Student: The target is large ribosomal subunit protein bL25 from Candidatus Erwinia haradaeae: MFIIHAESRKTYGTGSSRRLRRADKLPAIIYGRKITPWPIMLNQDLIMNIQSKIHFYKEILTIIIDGTEIPVKVHAIQRHPFKDKLQHIDFIRME

The starting antibody Fv, numbered sequentially along each chain, is: VH: EVQLLESGGGLVQPGGSLRLSCAASGFTFDDYDMAWVRQAPGKGLEWVSLLDVDDGEPYYADSVKGRFTISRDNSKNTLFLQMNRLRVEDTAVYFCVRLVLSPEDGPELWGRGTLVTVSS VL: DIQMTQSPSTLSASVGDRVTMTCRASQTIILALAWYQQKPGKAPKLLIYQASNLLSGIPSRFSGSGSGTEFTLTISSLQPDDVATYYCQQDYKPSTFGLGTKVEIK

Predicted complex (target, then binder):
């Protein structure tokens, strides 16, 4: 089981995501279950280390934000077409 | 309505130059990574170039490095591809592409393409 | 570079038939595979991302499956509007496309 520590972000969208990628952060979003989407930021290098494992995509993951545990699955990943680098991740809520 | 419209394709001899334009409308142009993708007649697709707004760096396929230059003019909402020292293998339809970060932001946006033919 | 091999290159079927085409990667791409539909004179249109996720607005007769190196696109009941060339694309490493499967109605 994967446990991922994340931080809330107050802004999202292309411009905000661009700034996060410059700081070696990985912008992401949690949505689904008719709950308001929650924009977050992740560590780029930590996610790069685990995104090569099939279980990262198939298993329910736990995202921890300020002690709140959110069960999710990876819904979509956007990657740079020319570099080995993640651009953004969509997580879908399991609860 | 969001759209991309390419222009500037045509017939050119090997060693010649062309400049492709991609006019964008209906979205905040300077917030998006923009790319060129090409498709040779009867063949698959190939990423040609990307202008990454994060670091301001252009990226190129190895086959076009040093010959092609991608740029943008945000005041005109236009993406460009300057193609120099053209070769027969550069013959293709060239598509302008707006990248997205999530399928929830809508699909990536493709233009209709412009044909470049490099022939003696 | 990761090479993508599609088969068959051309596929002929009748309206209503179940149609299946494959895409093979030269090395594992986990689930990082997309399927595109392209009609003559048009830009490619995304159908499926992450191997099996159907893009909103795409008919449910399209489905994708597979992981690792082998992937399948299925059209459960072929319609005249589905006559097109279908491309797979990996984006696990710097992105590459297959050469396509042309689908025709006989």
């Amino acid at each position: 089981m994967f446990i991922i520590h994340a931080e809330s972000r107050k802004t999202y969208g292309t411009g905000s995501s661009r700034r996060l990628r410059r700081a070696d952060k990985l912008p992401a979003i949690i949505y689904g279950r008719k709950i308001t989407p929650w924009p977050i930021m992740l560590n780029q290098d930590l996610i790069m280390n685990i995104q090569s494992k099939i279980h990262f995509y198939k298993e329910i993951l736990t995202i921890i934000i300020d002690g709140t545990e959110i069960p999710v699955k990876v819904h979509a990943i956007q990657r740079h077409p020319f570099k080995d680098k993640l651009q953004h991740i969509d997580f879908i809520r399991m609860e | 309505e969001v759209q991309l419209l390419e222009s500037g394709g045509g017939l050119v001899q090997p060693g010649g130059s062309l400049r492709l334009s991609c006019a964008a409308s209906g979205f905040t142009f300077d917030d998006y990574d923009m790319a060129w993708v090409r498709q040779a007649p009867g063949k698959g697709l190939e990423w040609v170039s990307l202008l990454d707004v994060d670091d301001g760096e252009p990226y190129y396929a190895d086959s076009v490095k040093g010959r092609f230059t991608i740029s943008r003019d945000n005041s005109k909402n236009t993406l460009f591809l300057q193609m120099n020292r053209l070769r027969v293998e550069d013959t293709a339809v060239y598509f302008c592409v707006r990248l997205v970060l999530s399928p929830e932001d809508g699909p990536e946006l493709w233009g209709r393409g412009t044909l470049v033919t490099v022939s003696s | 570079d990761i090479q993508m091999t599609q088969s068959p290159s051309t596929l002929s079927a009748s309206v209503g038939d179940r149609v299946t085409m494959t895409c093979r990667a030269s090395q594992t791409i986990i689930l990082a595979l997309a399927w595109y539909q392209q009609k003559p004179g048009k830009a490619p249109k995304l159908l499926i991302y992450q191997a099996s996720n159907l893009l909103s607005g795409i008919p449910s007769r399209f489905s994708g499956s597979g992981s690792g190196t082998e992937f399948t696109l299925t059209i459960s009941s072929l319609q005249p509007d589905d006559v097109a060339t279908y491309y797979c694309q990996q984006d696990y490493k710097p992105s590459t496309f297959g050469l396509g499967t042309k689908v025709e109605i006989k």

Tutor: Every structure and outcome here is a computed prediction, not a measurement.

Student: Do heavy Asp54Trp, light Asp91Tyr and light Lys93His improve affinity over the start?

Tutor: No, predicted affinity is about equal. Heavy Asp54, light Asp91 and light Lys93 give up salt bridges to target Arg21, Arg79 and Asp84 respectively. Heavy Trp54 rests on target Pro27, and light His93 hydrogen-bonds to the target backbone from Phe82 to Asp84, perhaps compensating. The start remains the running best.

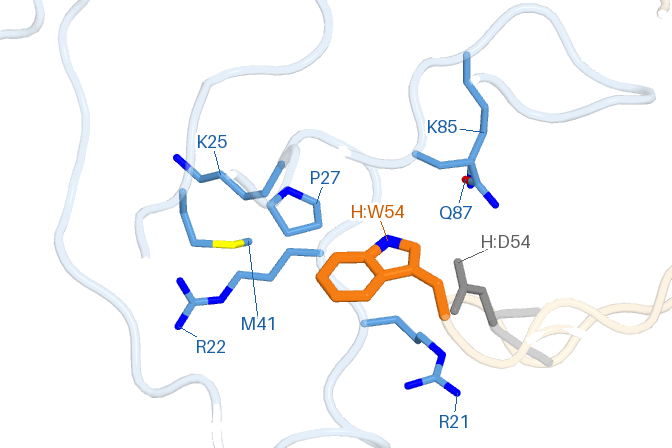
Heavy Asp54Trp near target Arg21, Arg22 and Pro27, with the old side chain gray, the new orange and the target blue. In every panel, a dashed line is a polar contact in that particular model; a bond that most other predictions lack is treated as absent in the text.

Student: Tell me plainly whether heavy Glu104Ala helps or harms binding.

Tutor: Neither, really, in the prediction. Both side chains lie against target Tyr31, so the charge seems dispensable. The edit is dropped.

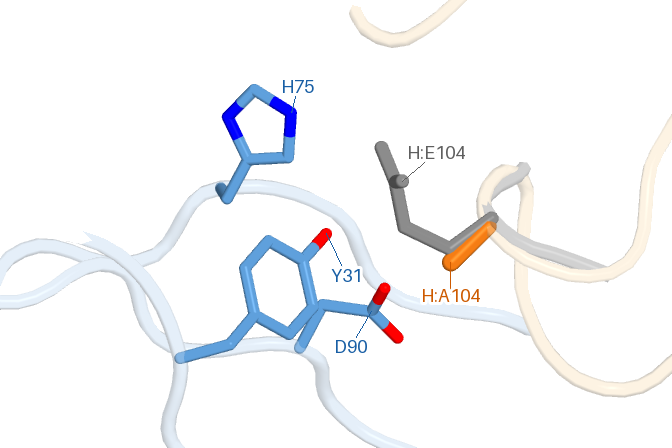
Heavy Glu104Ala beside target Tyr31.

Student: Summarise the consequence of heavy Asp33Ser, heavy Asp52Thr and light Tyr92Ile.

Tutor: Reduced predicted binding, so none stays. Heavy position 52 loses its hydrogen bond to target His80, light position 92 leaves target Gln51 and Ser52, and heavy Ser33 finds no lasting partner. Any of these could contribute.

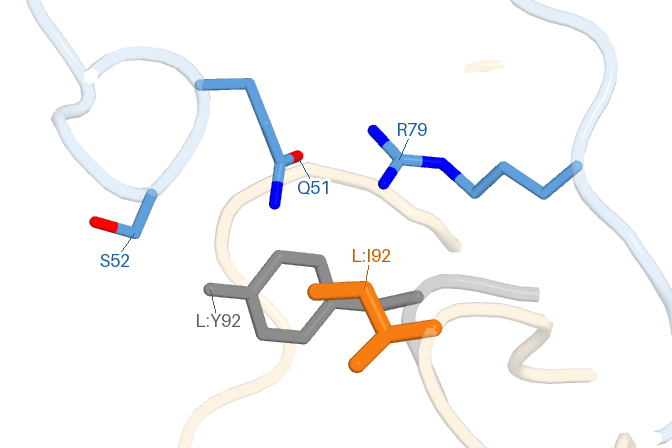
Light Tyr92Ile near target Gln51, Ser52 and Arg79.

Student: Do heavy Tyr32Arg, heavy Ser102Pro and light Tyr92Gln weaken or strengthen the grip?

Tutor: They weaken the predicted grip greatly and are discarded. With no reliable binding arrangement, explanations are guesses. Proline cannot supply heavy Ser102's hydrogen bond to target Asp90, and glutamine lacks the ring that light Tyr92 sets against target Gln51 and Ser52.

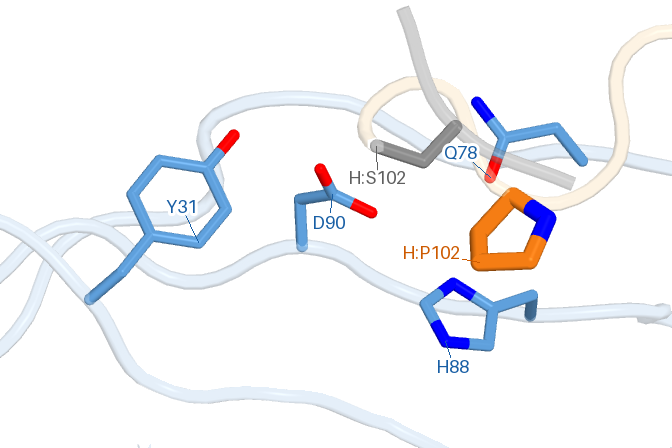
Heavy Ser102Pro, overlaid on the earlier pose, near target His88 and Asp90.

Student: Does light Ser95His give better affinity than the running best?

Tutor: Yes, better predicted affinity. This CDR-L3 position keeps its packing and backbone hydrogen bond with target Pro81. Histidine also lies against target Arg79 and hydrogen-bonds to its backbone, so a larger polar ring apparently reaches what serine cannot. This becomes the running best.

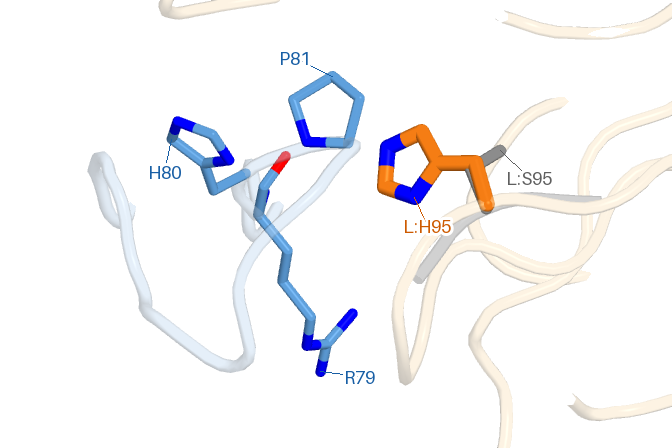
Light Ser95His beside target Arg79, His80 and Pro81.

Student: Do heavy Asp30Glu, heavy Val53Glu and light His95Met help or harm?

Tutor: They harm predicted binding severely, leaving no dependable pose, and are dropped. Methionine cannot match light His95's side-chain hydrogen bonding, and glutamate puts charge where heavy Val53 packs against target Arg18. Their separate effects are unknown.

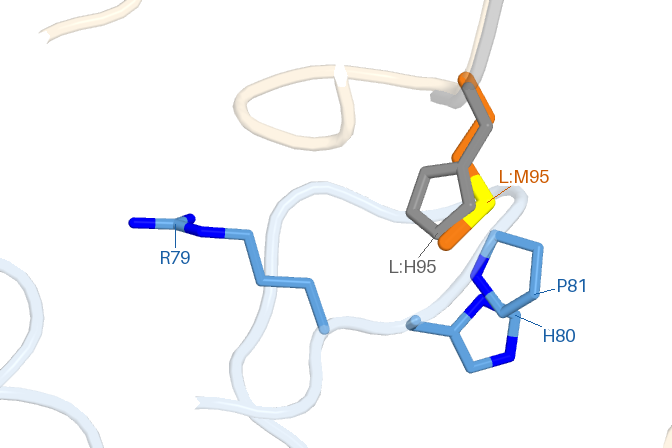
Light His95Met near target Arg79 and Pro81.

Student: What is the consequence of heavy Asp55Gln with light Ile30Gly?

Tutor: Greatly reduced predicted binding, with no trustworthy placement, so neither stays. Glutamine removes the charge that pairs heavy Asp55 with target Lys83. Glycine removes the light Ile30 side chain that covers target Ser52, Ile54 and Tyr57. Either loss might matter.

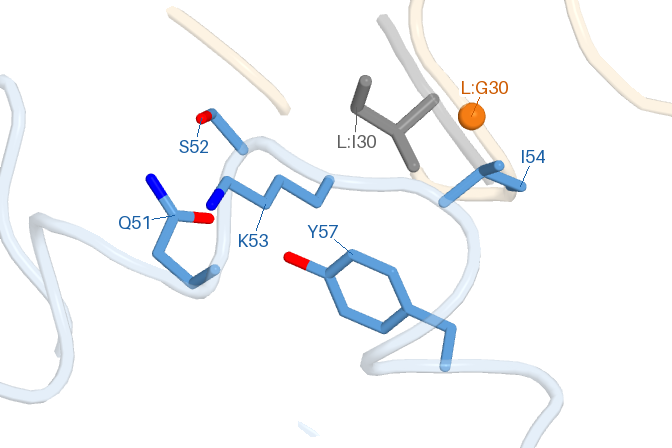
Light Ile30Gly near target Ser52, Ile54 and Tyr57.

Student: Do heavy Asp30Gln, heavy Leu50Glu and heavy Asp55Tyr weaken or strengthen the grip?

Tutor: They weaken it sharply in the model, which settles on no pose, and are set aside. Heavy Leu50 sits against target Pro81 and Phe82, a nonpolar patch where burying glutamate is probably costly. Tyrosine also cannot replace heavy Asp55's salt bridge.

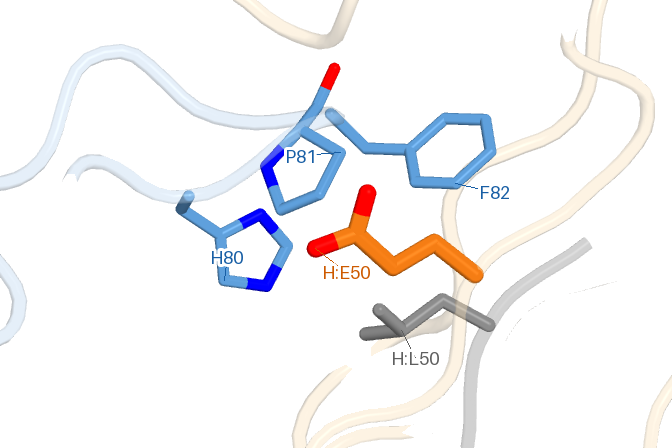
Heavy Leu50Glu, overlaid on the earlier pose, beside target Pro81 and Phe82.

Student: Does heavy Asp33His improve affinity?

Tutor: No, predicted affinity is about equal. A hydrogen bond to target Gln87 fades to a glancing contact, while heavy Asp31 and Asp52 gain salt bridges to target Arg18 and Lys83, possibly balancing it. The running best is unchanged.

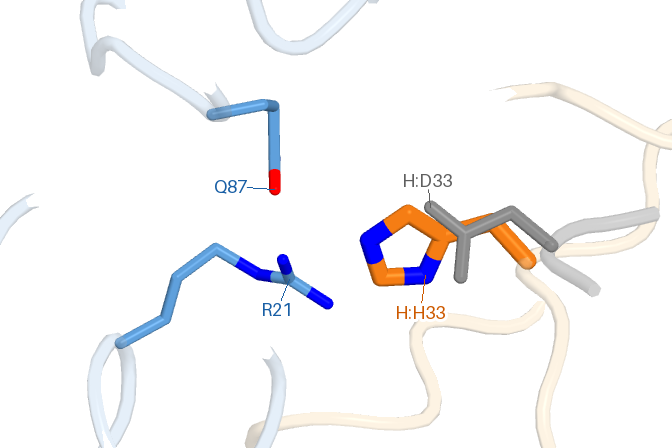
Heavy Asp33His near target Arg21 and Gln87.

Student: Tell me whether light Tyr49Phe with light Gln50Leu helps or harms.

Tutor: The pair helps predicted binding and is carried forward. Light Phe49, in the framework, trades a hydrogen bond to target His75 for packing against it, and keeps target Ala76. Light Gln50 only skims the target, whereas leucine settles against target Tyr57. Nonpolar contact seems to suit this patch, though neither edit is tested alone.

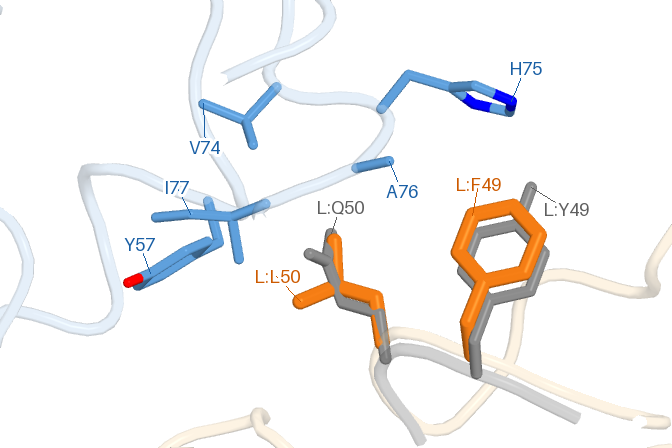
Light Tyr49Phe and Gln50Leu near target Tyr57, His75 and Ala76.

Student: Summarise the effect of heavy Val53Pro, light Ala32Lys and light Tyr92Trp.

Tutor: Reduced predicted binding, so all are dropped. Light Lys32 reaches target Tyr57 and Ile77, light Trp92 adds target Gln51 and Arg79, and heavy Pro53 still touches target Arg18. But heavy Asp52 loses its hydrogen bond to target His80, and heavy Asp54's salt bridge moves from target Arg21 to Arg18. Disturbing CDR-H2 may outweigh the gains.

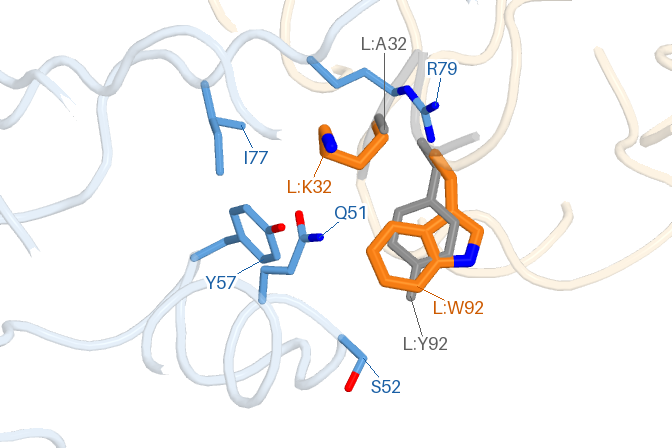
Light Tyr92Trp and Ala32Lys near target Gln51, Tyr57, Ile77 and Arg79.

Student: Do heavy Leu50Glu and light Ile30Met weaken or strengthen the grip?

Tutor: They weaken the predicted grip drastically, leaving no credible pose, and are discarded. Charge beside target Pro81 and Phe82 is again a suspect, but flexible methionine may also fit target Ile54 and Tyr57 less well than branched isoleucine.

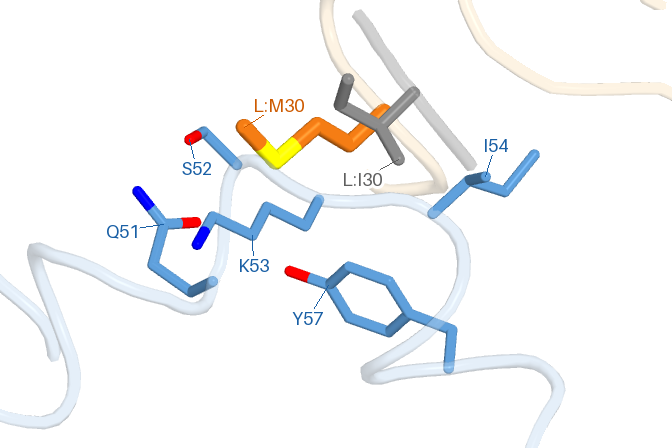
Light Ile30Met, overlaid on the earlier pose, near target Ser52, Ile54 and Tyr57.

Student: Do heavy Asp54Trp, light Phe49Leu and light Asp91Lys give better affinity?

Tutor: No, far poorer predicted affinity and an unresolved pose, so none stays. The aspartates' salt bridges to target Arg21 and Arg79 are also absent in the first round, without net harm. That shifts suspicion toward light Lys91, which could repel target Arg79, or the loss of light Phe49's ring against target His75.

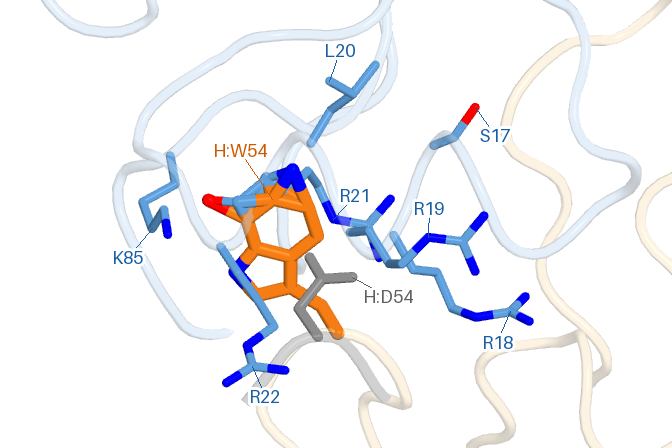
Heavy Asp54Trp near target Arg18, Arg21 and Arg22.

Student: Does light Pro94Lys help or harm?

Tutor: Neither, really, as predicted. Proline packs against target Phe82, while lysine only brushes it and Pro81. Heavy Trp47 and Leu99 also lose contacts there, and light Asn53 gains one with target His75. The contacts do not clearly explain the tie, and the running best stands.

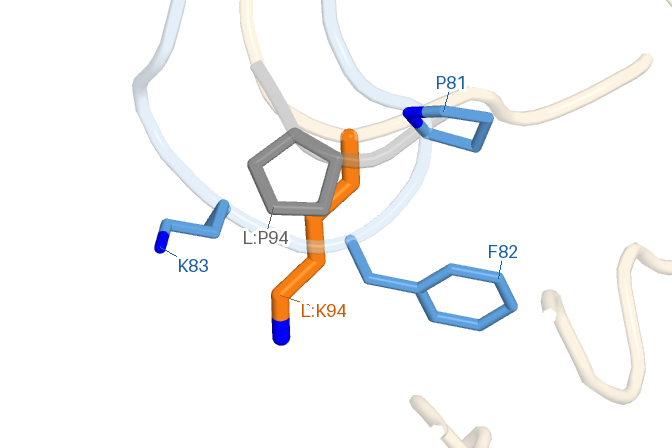
Light Pro94Lys beside target Pro81 and Phe82.

Student: What is the consequence of heavy Asp33His, heavy Asp105Thr and light Pro94Lys together?

Tutor: Enhanced predicted binding, and all are kept. Heavy His33 now hydrogen-bonds to target Gln87, which the aspartate only grazes in the running best. Heavy Thr105 meets target Thr14, where aspartate has no steady contact, and light Lys94 maintains packing on target Phe82. Some contacts with target Arg18, Tyr31 and His88 disappear. The histidine and lysine are each neutral alone, so the threonine or the combination may be responsible.

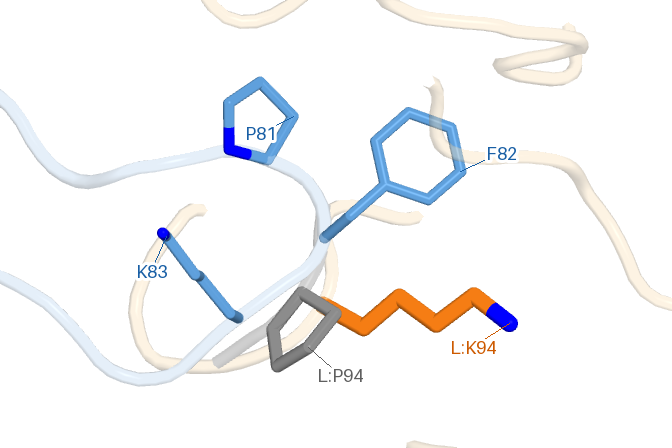
Light Pro94Lys near target Pro81, Phe82 and Lys83.

Student: Which design is best overall?

Tutor: This last one, with a confidently modelled interface and far better predicted binding than the start. It carries heavy Asp33His and Asp105Thr, plus light Tyr49Phe, Gln50Leu, Pro94Lys and Ser95His: VH: EVQLLESGGGLVQPGGSLRLSCAASGFTFDDYHMAWVRQAPGKGLEWVSLLDVDDGEPYYADSVKGRFTISRDNSKNTLFLQMNRLRVEDTAVYFCVRLVLSPETGPELWGRGTLVTVSS VL: DIQMTQSPSTLSASVGDRVTMTCRASQTIILALAWYQQKPGKAPKLLIFLASNLLSGIPSRFSGSGSGTEFTLTISSLQPDDVATYYCQQDYKKHTFGLGTKVEIK

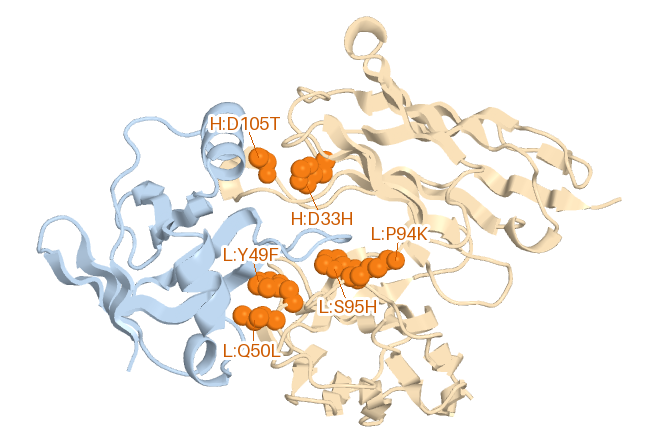
The final complex, target pale blue and binder pale orange, with side chains that differ from the start as orange spheres.

Student: What does this target want from a binder?

Tutor: The predictions favor enclosing the target loop from Arg79 to Asp84. Its Pro81 and Phe82 take nonpolar packing from heavy Trp47, Leu50 and Leu99, while light His95, the only edit that improves the prediction alone, adds a hydrogen-bonding ring. Around them, heavy Asp52 and Asp55 pair with target Lys83, light Asp91 with target Arg79, and light Lys93 with target Asp84. Farther out, heavy Asp31 and Asp54 meet target Arg18 and Arg21, though some salt bridges appear replaceable.

They also favor hydrophobic side chains at light positions 30, 49 and 50, covering target Ile54, Tyr57, His75 and Ala76, and small or polar partners for target Thr14 and Gln87, such as heavy Thr105 and His33.

The warnings come from combined edits, so they are tentative. The predictions argue against burying charge at heavy position 50, placing a positive charge at light position 91, removing heavy Asp55's charge, replacing light Ile30, or losing heavy Asp52's hydrogen bond to target His80.